User: The target is an ArnR1-like winged helix-turn-helix domain-containing protein from Orenia metallireducens, possibly just one domain of it: MNSFTSTFSSINESKILKCLYFSYQPNYIYRMKEKGFNKIDLLRTLEKALEHGLVQIDLHEYNSDKNIVCLTSKGKRYVESMLKDNVV

My starting binder is a nanobody: QVQLVESGGGLVQAGGSLRLSCAASGFTVSTNSMWWYRQAPGKEREWVAAIFPKLPRTWYADSVKGRFTISRDNAKNTVYLQMNSLKPEDTAVYYCNVIRYSNLNSYTEYWGQGTQVTVSA

The predicted pose of the binder on its target:
């Protein structure tokens, strides 16, 4: 058995949240995978984001890969803060 | 202290079924994502299935969709992996895994010791 500690600030986690911010189309889970995101990283990032109120999810009745992910107002502000830090 | 203990592995013929259990202590399974991984001899550990409290759907690797079902029993603080239509390719040590979050910038990941599943032709 093993345990270890990591941070939320991984480059893949940031890219996923930025993708949601800039997307012009519904962010289906399966479409996020098509954009090149590893499914494990996607699911772990979305769990963290949901836990912290950054996203909400429209559920598909029969297929979780068709769930739609949207940033909340808090999530949008979080990404905007992230983007401002990158400008400096 | 967080512990995960897998059980239910064994030898089974192709086409058969097994149910794996992951008994958890030190945290509540209903409020944490719970994950199954497997590792076959000479291969990298691969993800199999996950169940989430706030992503309320189960998720599966493509290789097991339709054959495996992840579930949980909150009263027993236990997660299950029901494995049907087993194939020799499913032979592996199966591990359960939990991630526990403390804030946006930190989490801790725990693993069990694993249970062996062997599928004979």
């Amino acid at each position: 058995m093993n345990s270890f500690t990591s941070t939320f600030s991984s480059i893949n986690e940031s890219k996923i949240l930025k993708c949601l911010y800039f997307s012009y189309q519904p962010n289906y889970i399966y479409r996020m995978k098509e954009k090149g995101f590893n499914k494990i990283d996607l699911l772990r990032t979305l769990e963290k984001a949901l836990e912290h109120g950054l996203v909400q999810i429209d559920l598909h009745e029969y297929n979780s890969d068709k769930n739609i992910v949207c940033l909340t107002s808090k999530g949008k502000r979080y990404v905007e803060s992230m983007l401002k830090d990158n400008v400096v | 202290q967080v512990q995960l203990v897998e059980s239910g592995g064994g030898l089974v013929q192709a086409g058969g079924s097994l149910r794996l259990s992951c008994a958890a202590s030190g945290f509540t399974v209903s409020t944490n994502s719970m994950w199954w991984y497997r590792q076959a001899p000479g291969k990298e550990r691969e993800w199999v299935a996950a169940i989430f409290p706030k992503l309320p759907r189960t998720w599966y690797a493509d290789s097991v969709k339709g054959r495996f079902t992840i579930s949980r029993d909150n009263a027993k603080n236990t997660v299950y992996l029901q494995m049907n239509s087993l194939k020799p390719e499913d032979t592996a040590v199966y591990y359960c895994n939990v991630i526990r979050y403390s804030n946006l910038n930190s989490y801790t990941e725990y693993w069990g010791q694993g249970t062996q599943v062997t599928v004979s032709a």

Where does it sit?

Expert: Mainly along the target's helical stretch from K39 to H52, where greasy I40, L43 and L50 mix with charged R44, E47, K48 and E51. It also reaches the target's N-terminal loop and a patch around I57 and L59. Numbering is sequential along each chain, with no antibody scheme. All structures and binding changes here are computed predictions, not observations.

User: The starting design is my parent sequence. In CDR2, F52 rests against target E47, while K54 touches target L50 and forms a salt bridge with E51. N105 in CDR3 grazes target S6, T7 and F8. Is F52S/K54R/N105G worth synthesizing for tighter binding?

Expert: No, it is predicted to bind worse, and it has no reliable placement on the target. Serine gives up an aromatic surface and glycine may loosen CDR3, but no single change can be blamed.

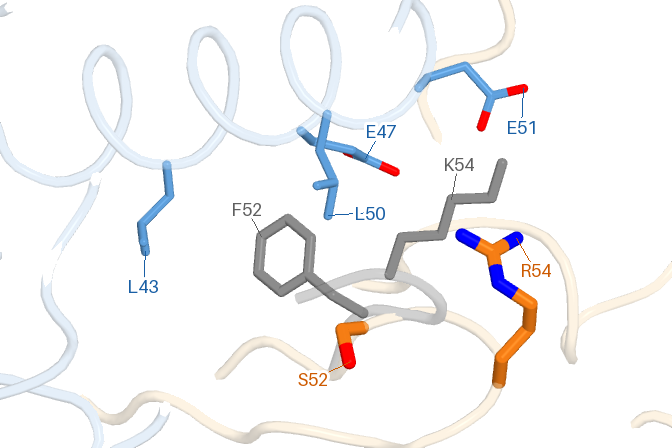
K54R and F52S overlaid on the parent's pose near target L43, E47, L50 and E51, with old side chains gray, new ones orange and target residues blue. These views use one predicted model apiece and draw its polar contacts as dashes; the discussion ignores those that don't recur across predictions.

User: Next is F52L/Y101L/N105G. Y101, in CDR3, lies against target E47 and K48 and hydrogen-bonds to E47 and the R44 backbone. True or false: this mutant no longer binds as well as the parent.

Expert: True, it is expected to bind less well. Its position is uncertain. Two rings disappear, and leucine cannot make tyrosine's hydrogen bonds, which may contribute.

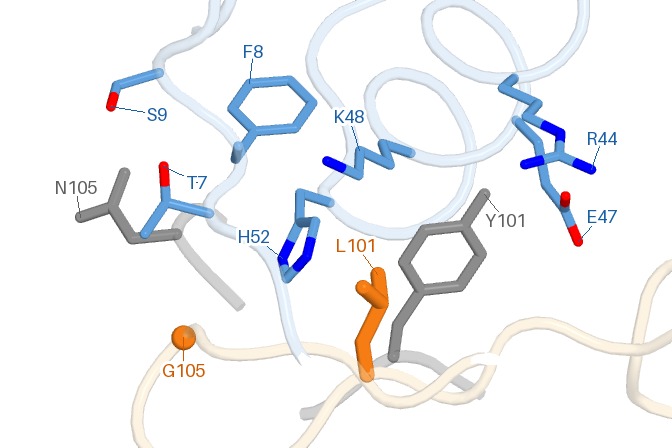
Y101L and N105G overlaid on the parent's pose near target F8, R44, E47 and K48.

User: N105 only brushes the target's N-terminal loop. Does N105F alone make the binder stickier?

Expert: No, less sticky in the prediction. No dependable complex emerges, and asparagine's faint contacts don't explain why.

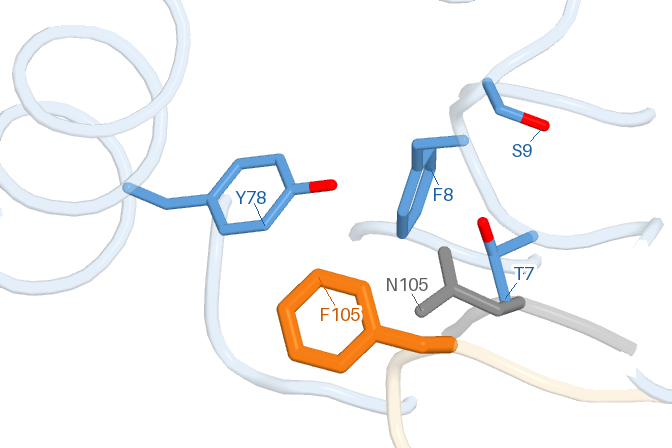
N105F near target T7, F8, S9 and Y78.

User: P53 in CDR2 hardly reaches target E47. Is P53W worth making?

Expert: Yes, likely worth it: predicted binding is far better. W53 hydrogen-bonds to target E51, while binder W35 gains contact and a hydrogen bond with E47. Binder S33 now leans on E47 instead of hydrogen-bonding to it. Binder Y37 loses its bond to target R44, and binder K54 its salt bridge with E51.

Tryptophan offers an NH that can pair with a carboxylate, and removing proline may let the loop resettle. This mutant becomes the parent sequence.

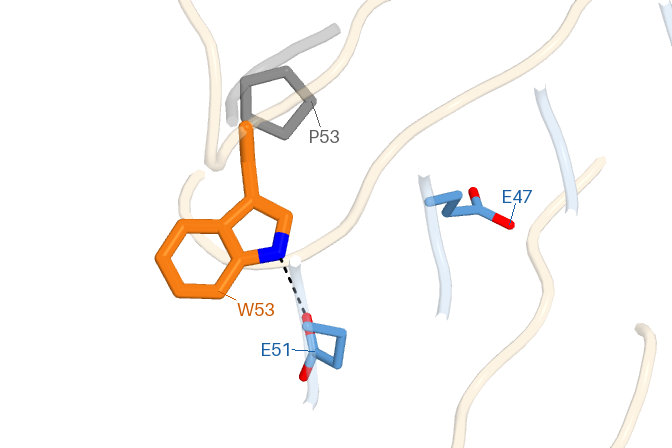
P53W near target E47 and E51.

User: In this parent, F52 nestles among target L43, L46, E47 and L50. True or false: F52Y weakens binding.

Expert: True, it is predicted to bind far less well, with no trustworthy pose. The added hydroxyl may be hard to accommodate in this mostly greasy spot with the rest of CDR2 as it stands.

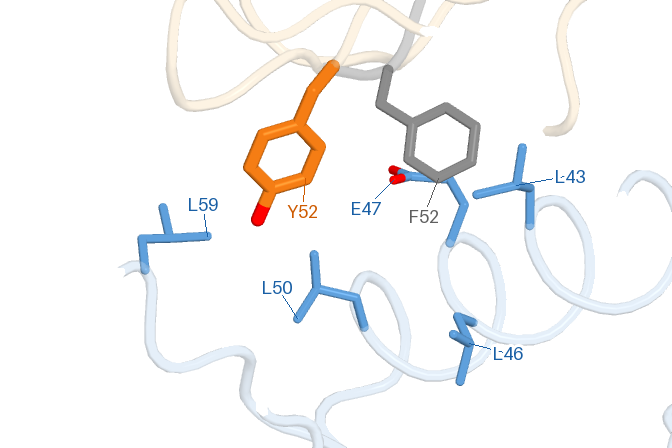
F52Y near target L43, L46, E47 and L50.

User: K54 now touches target L50 and E51. R57, also in CDR2, contacts target L59 and hydrogen-bonds to the H60 backbone, and I99 in CDR3 meets target F8 and R44. Does K54R/R57G/I99D make it stickier?

Expert: No, far less sticky by the prediction. The binder shifts. R54 keeps the old neighbors and adds a backbone hydrogen bond to target E47, D99 forms a salt bridge with R44, and G57 merely grazes S64. Binder W35 loses its hydrogen bond to E47. The new charge pair apparently cannot repay the lost contacts, though the changes aren't separable.

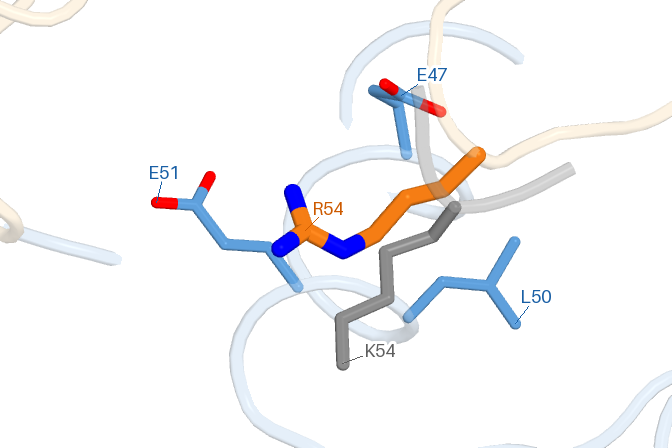
K54R near target E47, L50 and E51.

User: Y101 now lies against target F8, E47, K48, E51 and H52, still hydrogen-bonded to E47. Would F52M/I99F/Y101H, which also alters the residues facing the target's leucines and R44, be worth synthesizing?

Expert: No, it is expected to bind far worse, and its placement is unresolved. All three positions meet the target's central helix, so reshaping them together may spoil the fit.

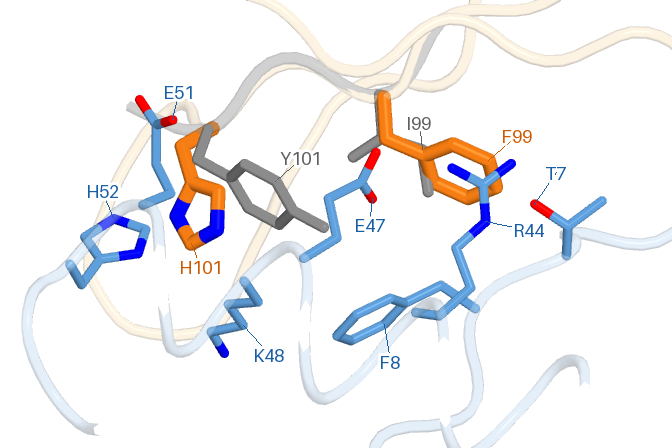
Y101H and I99F overlaid on the parent's pose near target F8, R44, E47 and K48.

User: Take Y101H by itself, replacing that same ring and its bond to target E47. True or false: binding falls below the parent's.

Expert: True, the predicted drop is large. H101 keeps target K48 and E51 but loses F8, H52 and E47. Binder W35 and N97 also lose their hydrogen bonds to target E47 and R44, despite new contacts elsewhere. Histidine is probably too short to cover the same surface and reach the glutamate.

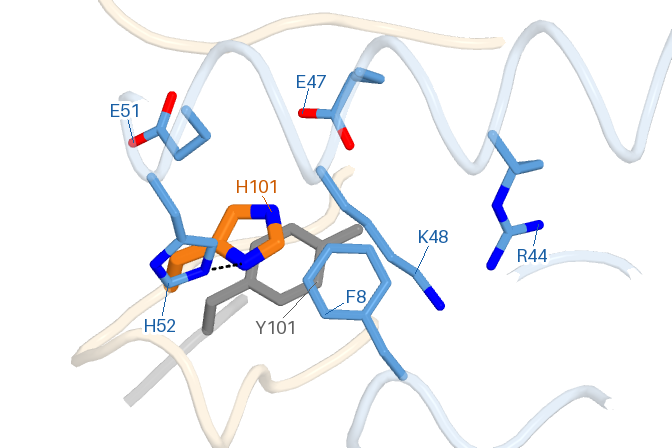
Y101H near target F8, E47, K48, E51 and H52.

User: W35 in CDR1 lies across target L43, R44 and E47, hydrogen-bonding to E47, and N97 in CDR3 hydrogen-bonds to R44. Does W35Q/N97S/Y101M make the binder stickier?

Expert: No, it is modelled as far less sticky, without a convincing arrangement. Both rings that bond to target E47 are gone, and serine may fall short of R44; any of these could matter.

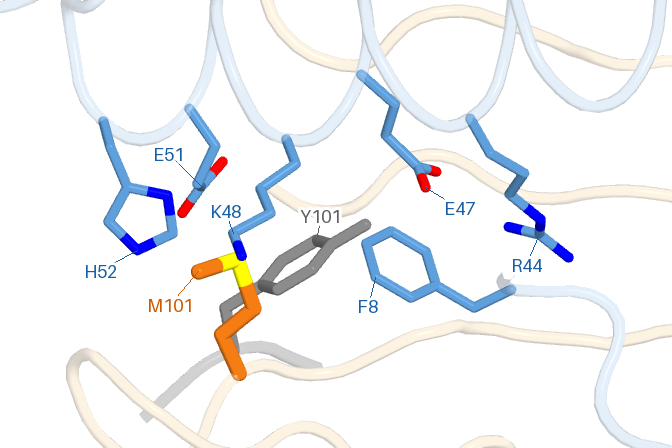
Y101M overlaid on the parent's pose near target F8, E47, K48 and H52.

User: W59 in CDR2 touches target L43. In CDR3, Y107 touches target F8, while E109 hydrogen-bonds to S6 and T7 and forms a salt bridge with R44. Is W59Y/Y107F/E109W worth a synthesis?

Expert: No, predicted binding is much worse. The geometry is too uncertain to read. Tryptophan cannot reproduce glutamate's charge pairing, a plausible cost, but the two ring swaps may also count.

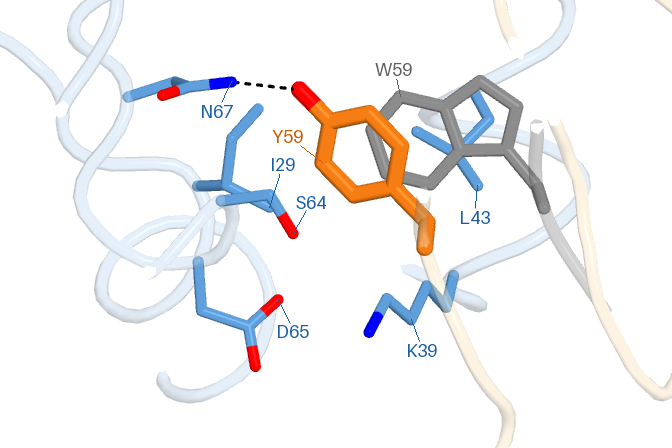
W59Y near target I29, K39, L43, S64 and D65.

User: W35H/K54H/Y101L replaces both rings bonded to target E47, plus the lysine beside target L50 and E51. True or false: it binds less well than the parent.

Expert: True, far less well according to the prediction, and no clear binding mode appears. Smaller side chains at binder positions 35 and 101 may leave the helix poorly covered.

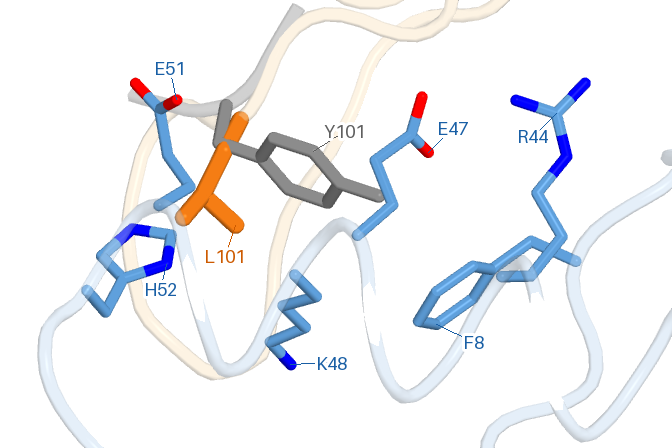
Y101L overlaid on the parent's pose near target F8, E47, K48 and H52.

User: L104 in CDR3 sits against target H52, L54 and Y78, its backbone hydrogen-bonded to K48. Does R57K/Y101F/L104I, which also changes the partners of target H60 and E47, make it stickier?

Expert: No, it is computed to be far less sticky, with no settled pose. The swaps look conservative, yet phenylalanine lacks the hydroxyl for target E47, lysine is shorter than arginine, and isoleucine branches closer to the backbone. Which matters most is unclear.

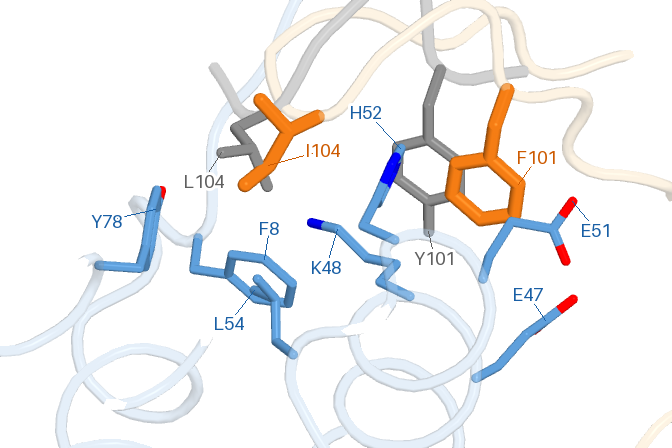
Y101F and L104I near target E47, K48, H52, L54 and Y78.

User: Back to F52, among target L43, L46, E47 and L50. Is F52L alone worth making?

Expert: No, it is expected to bind far worse. The complex cannot be placed reliably. Leucine is still hydrophobic, so this spot probably needs the size and flat shape of a ring.

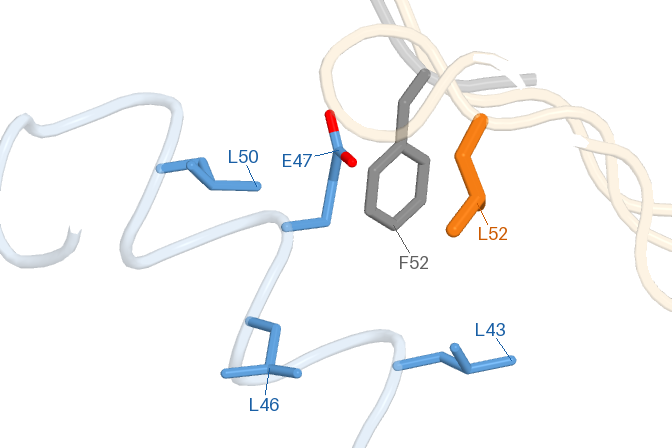
F52L near target L43, L46, E47 and L50.

User: F52P/R57S/Y101L changes that ring, the arginine on target L59 and the tyrosine bonded to target E47. True or false: it no longer matches the parent's binding.

Expert: True, it falls far short in the prediction, and its docking is doubtful. Every side chain shrinks, and proline may also distort CDR2.

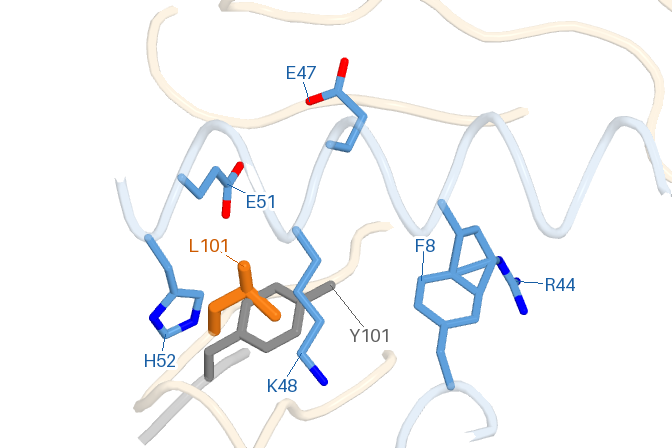
Y101L near target F8, E47, K48, E51 and H52.

User: N97 hydrogen-bonds to target R44. Does N97H make the binder stickier?

Expert: No, predicted stickiness drops sharply, leaving no credible pose. Histidine can accept a hydrogen bond too, but its bulkier ring may not fit where the small amide meets the arginine.

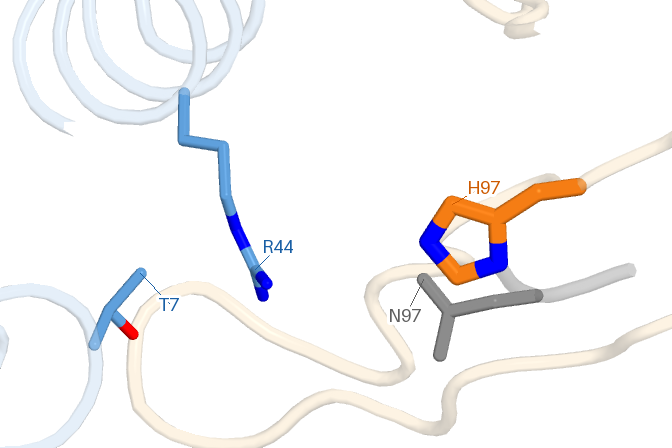
N97H near target T7 and R44.

User: In CDR3, I99 touches target F8 and R44, S102 has no consistent target partner, and N105 skims target Y78. Is I99P/S102P/N105D worth synthesizing?

Expert: No, it is predicted to bind worse. The new residues make only glancing contacts: P99 with target R44 and E47, P102 with H52, and D105 with K48. Binder S33, T58 and Y101 gain hydrogen bonds, but W53 loses its bond to target E51. The prolines may reshape CDR3 at the expense of close packing.

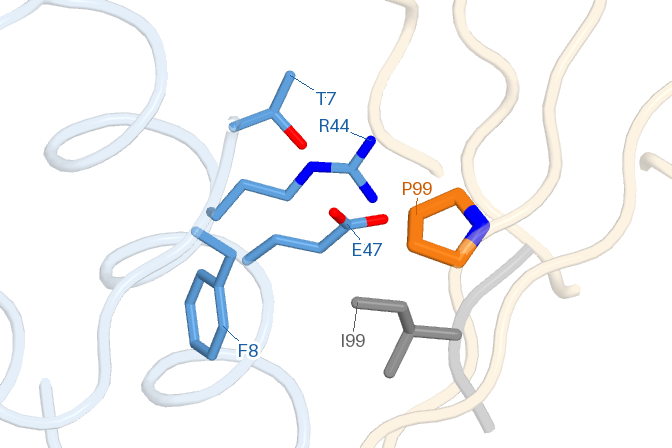
I99P near target T7, F8, R44 and E47.

User: F52Y/R57L/S102E changes the ring among the target's leucines, the arginine touching target L59 and H60, and the serine with no partner. True or false: it binds less well than the parent.

Expert: False, it is predicted to bind better, and it becomes the parent sequence. Y52 hydrogen-bonds to the target backbone at L43 and E47 while contacting L46, E47 and L50. L57 settles against target I57, L59 and S64. E102 finds no lasting partner, and binder K54 loses touch with target E51.

F52Y alone is predicted to be very harmful, so its companions matter. Perhaps leucine suits the greasy patch and lets CDR2 seat the hydroxyl, but nothing separates its role from that of E102.

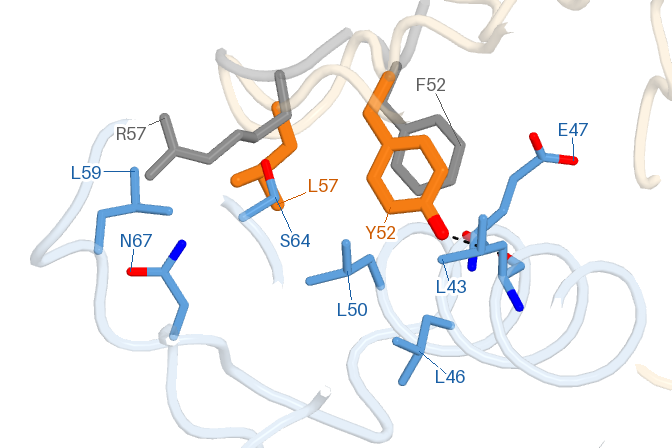
F52Y and R57L near target L43, L46, E47, L50, L59 and S64.

User: Which design is best overall?

Expert: The one carrying F52Y/P53W/R57L/S102E: QVQLVESGGGLVQAGGSLRLSCAASGFTVSTNSMWWYRQAPGKEREWVAAIYWKLPLTWYADSVKGRFTISRDNAKNTVYLQMNSLKPEDTAVYYCNVIRYENLNSYTEYWGQGTQVTVSA

It is predicted to bind far better than the start, with moderate confidence in the interface.

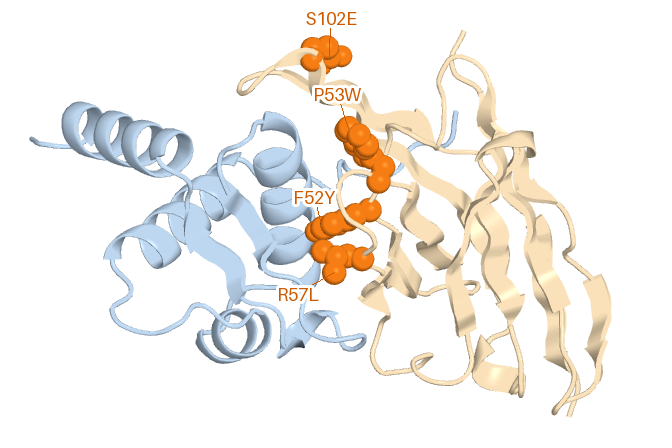
The whole final complex, with the target pale blue, the binder pale orange and side chains that differ from the start as orange spheres.

User: So what does this target want from a binder?

Expert: The predictions favor large aromatic side chains that cover its central helix and hydrogen-bond to its glutamates: binder W35 and Y101 at target E47, and W53 at target E51. Binder position 52 favors a ring against the helix's leucines, either phenylalanine or, alongside L57 and E102, tyrosine.

Target R44 is met by the small amide of binder N97, with I99 beside it. At the edges, the best design puts its L55 and L57 on target I57 and L59, its L104 near target L54 and Y78, and its E109 on target S6 and T7, though none of these is tested alone.

The predictions argue against shrinking the rings at binder positions 52 and 101, or introducing histidine at 97 or phenylalanine at 105. They also warn against assuming that a new salt bridge pays for lost packing, or that a change behaves the same alone and in company.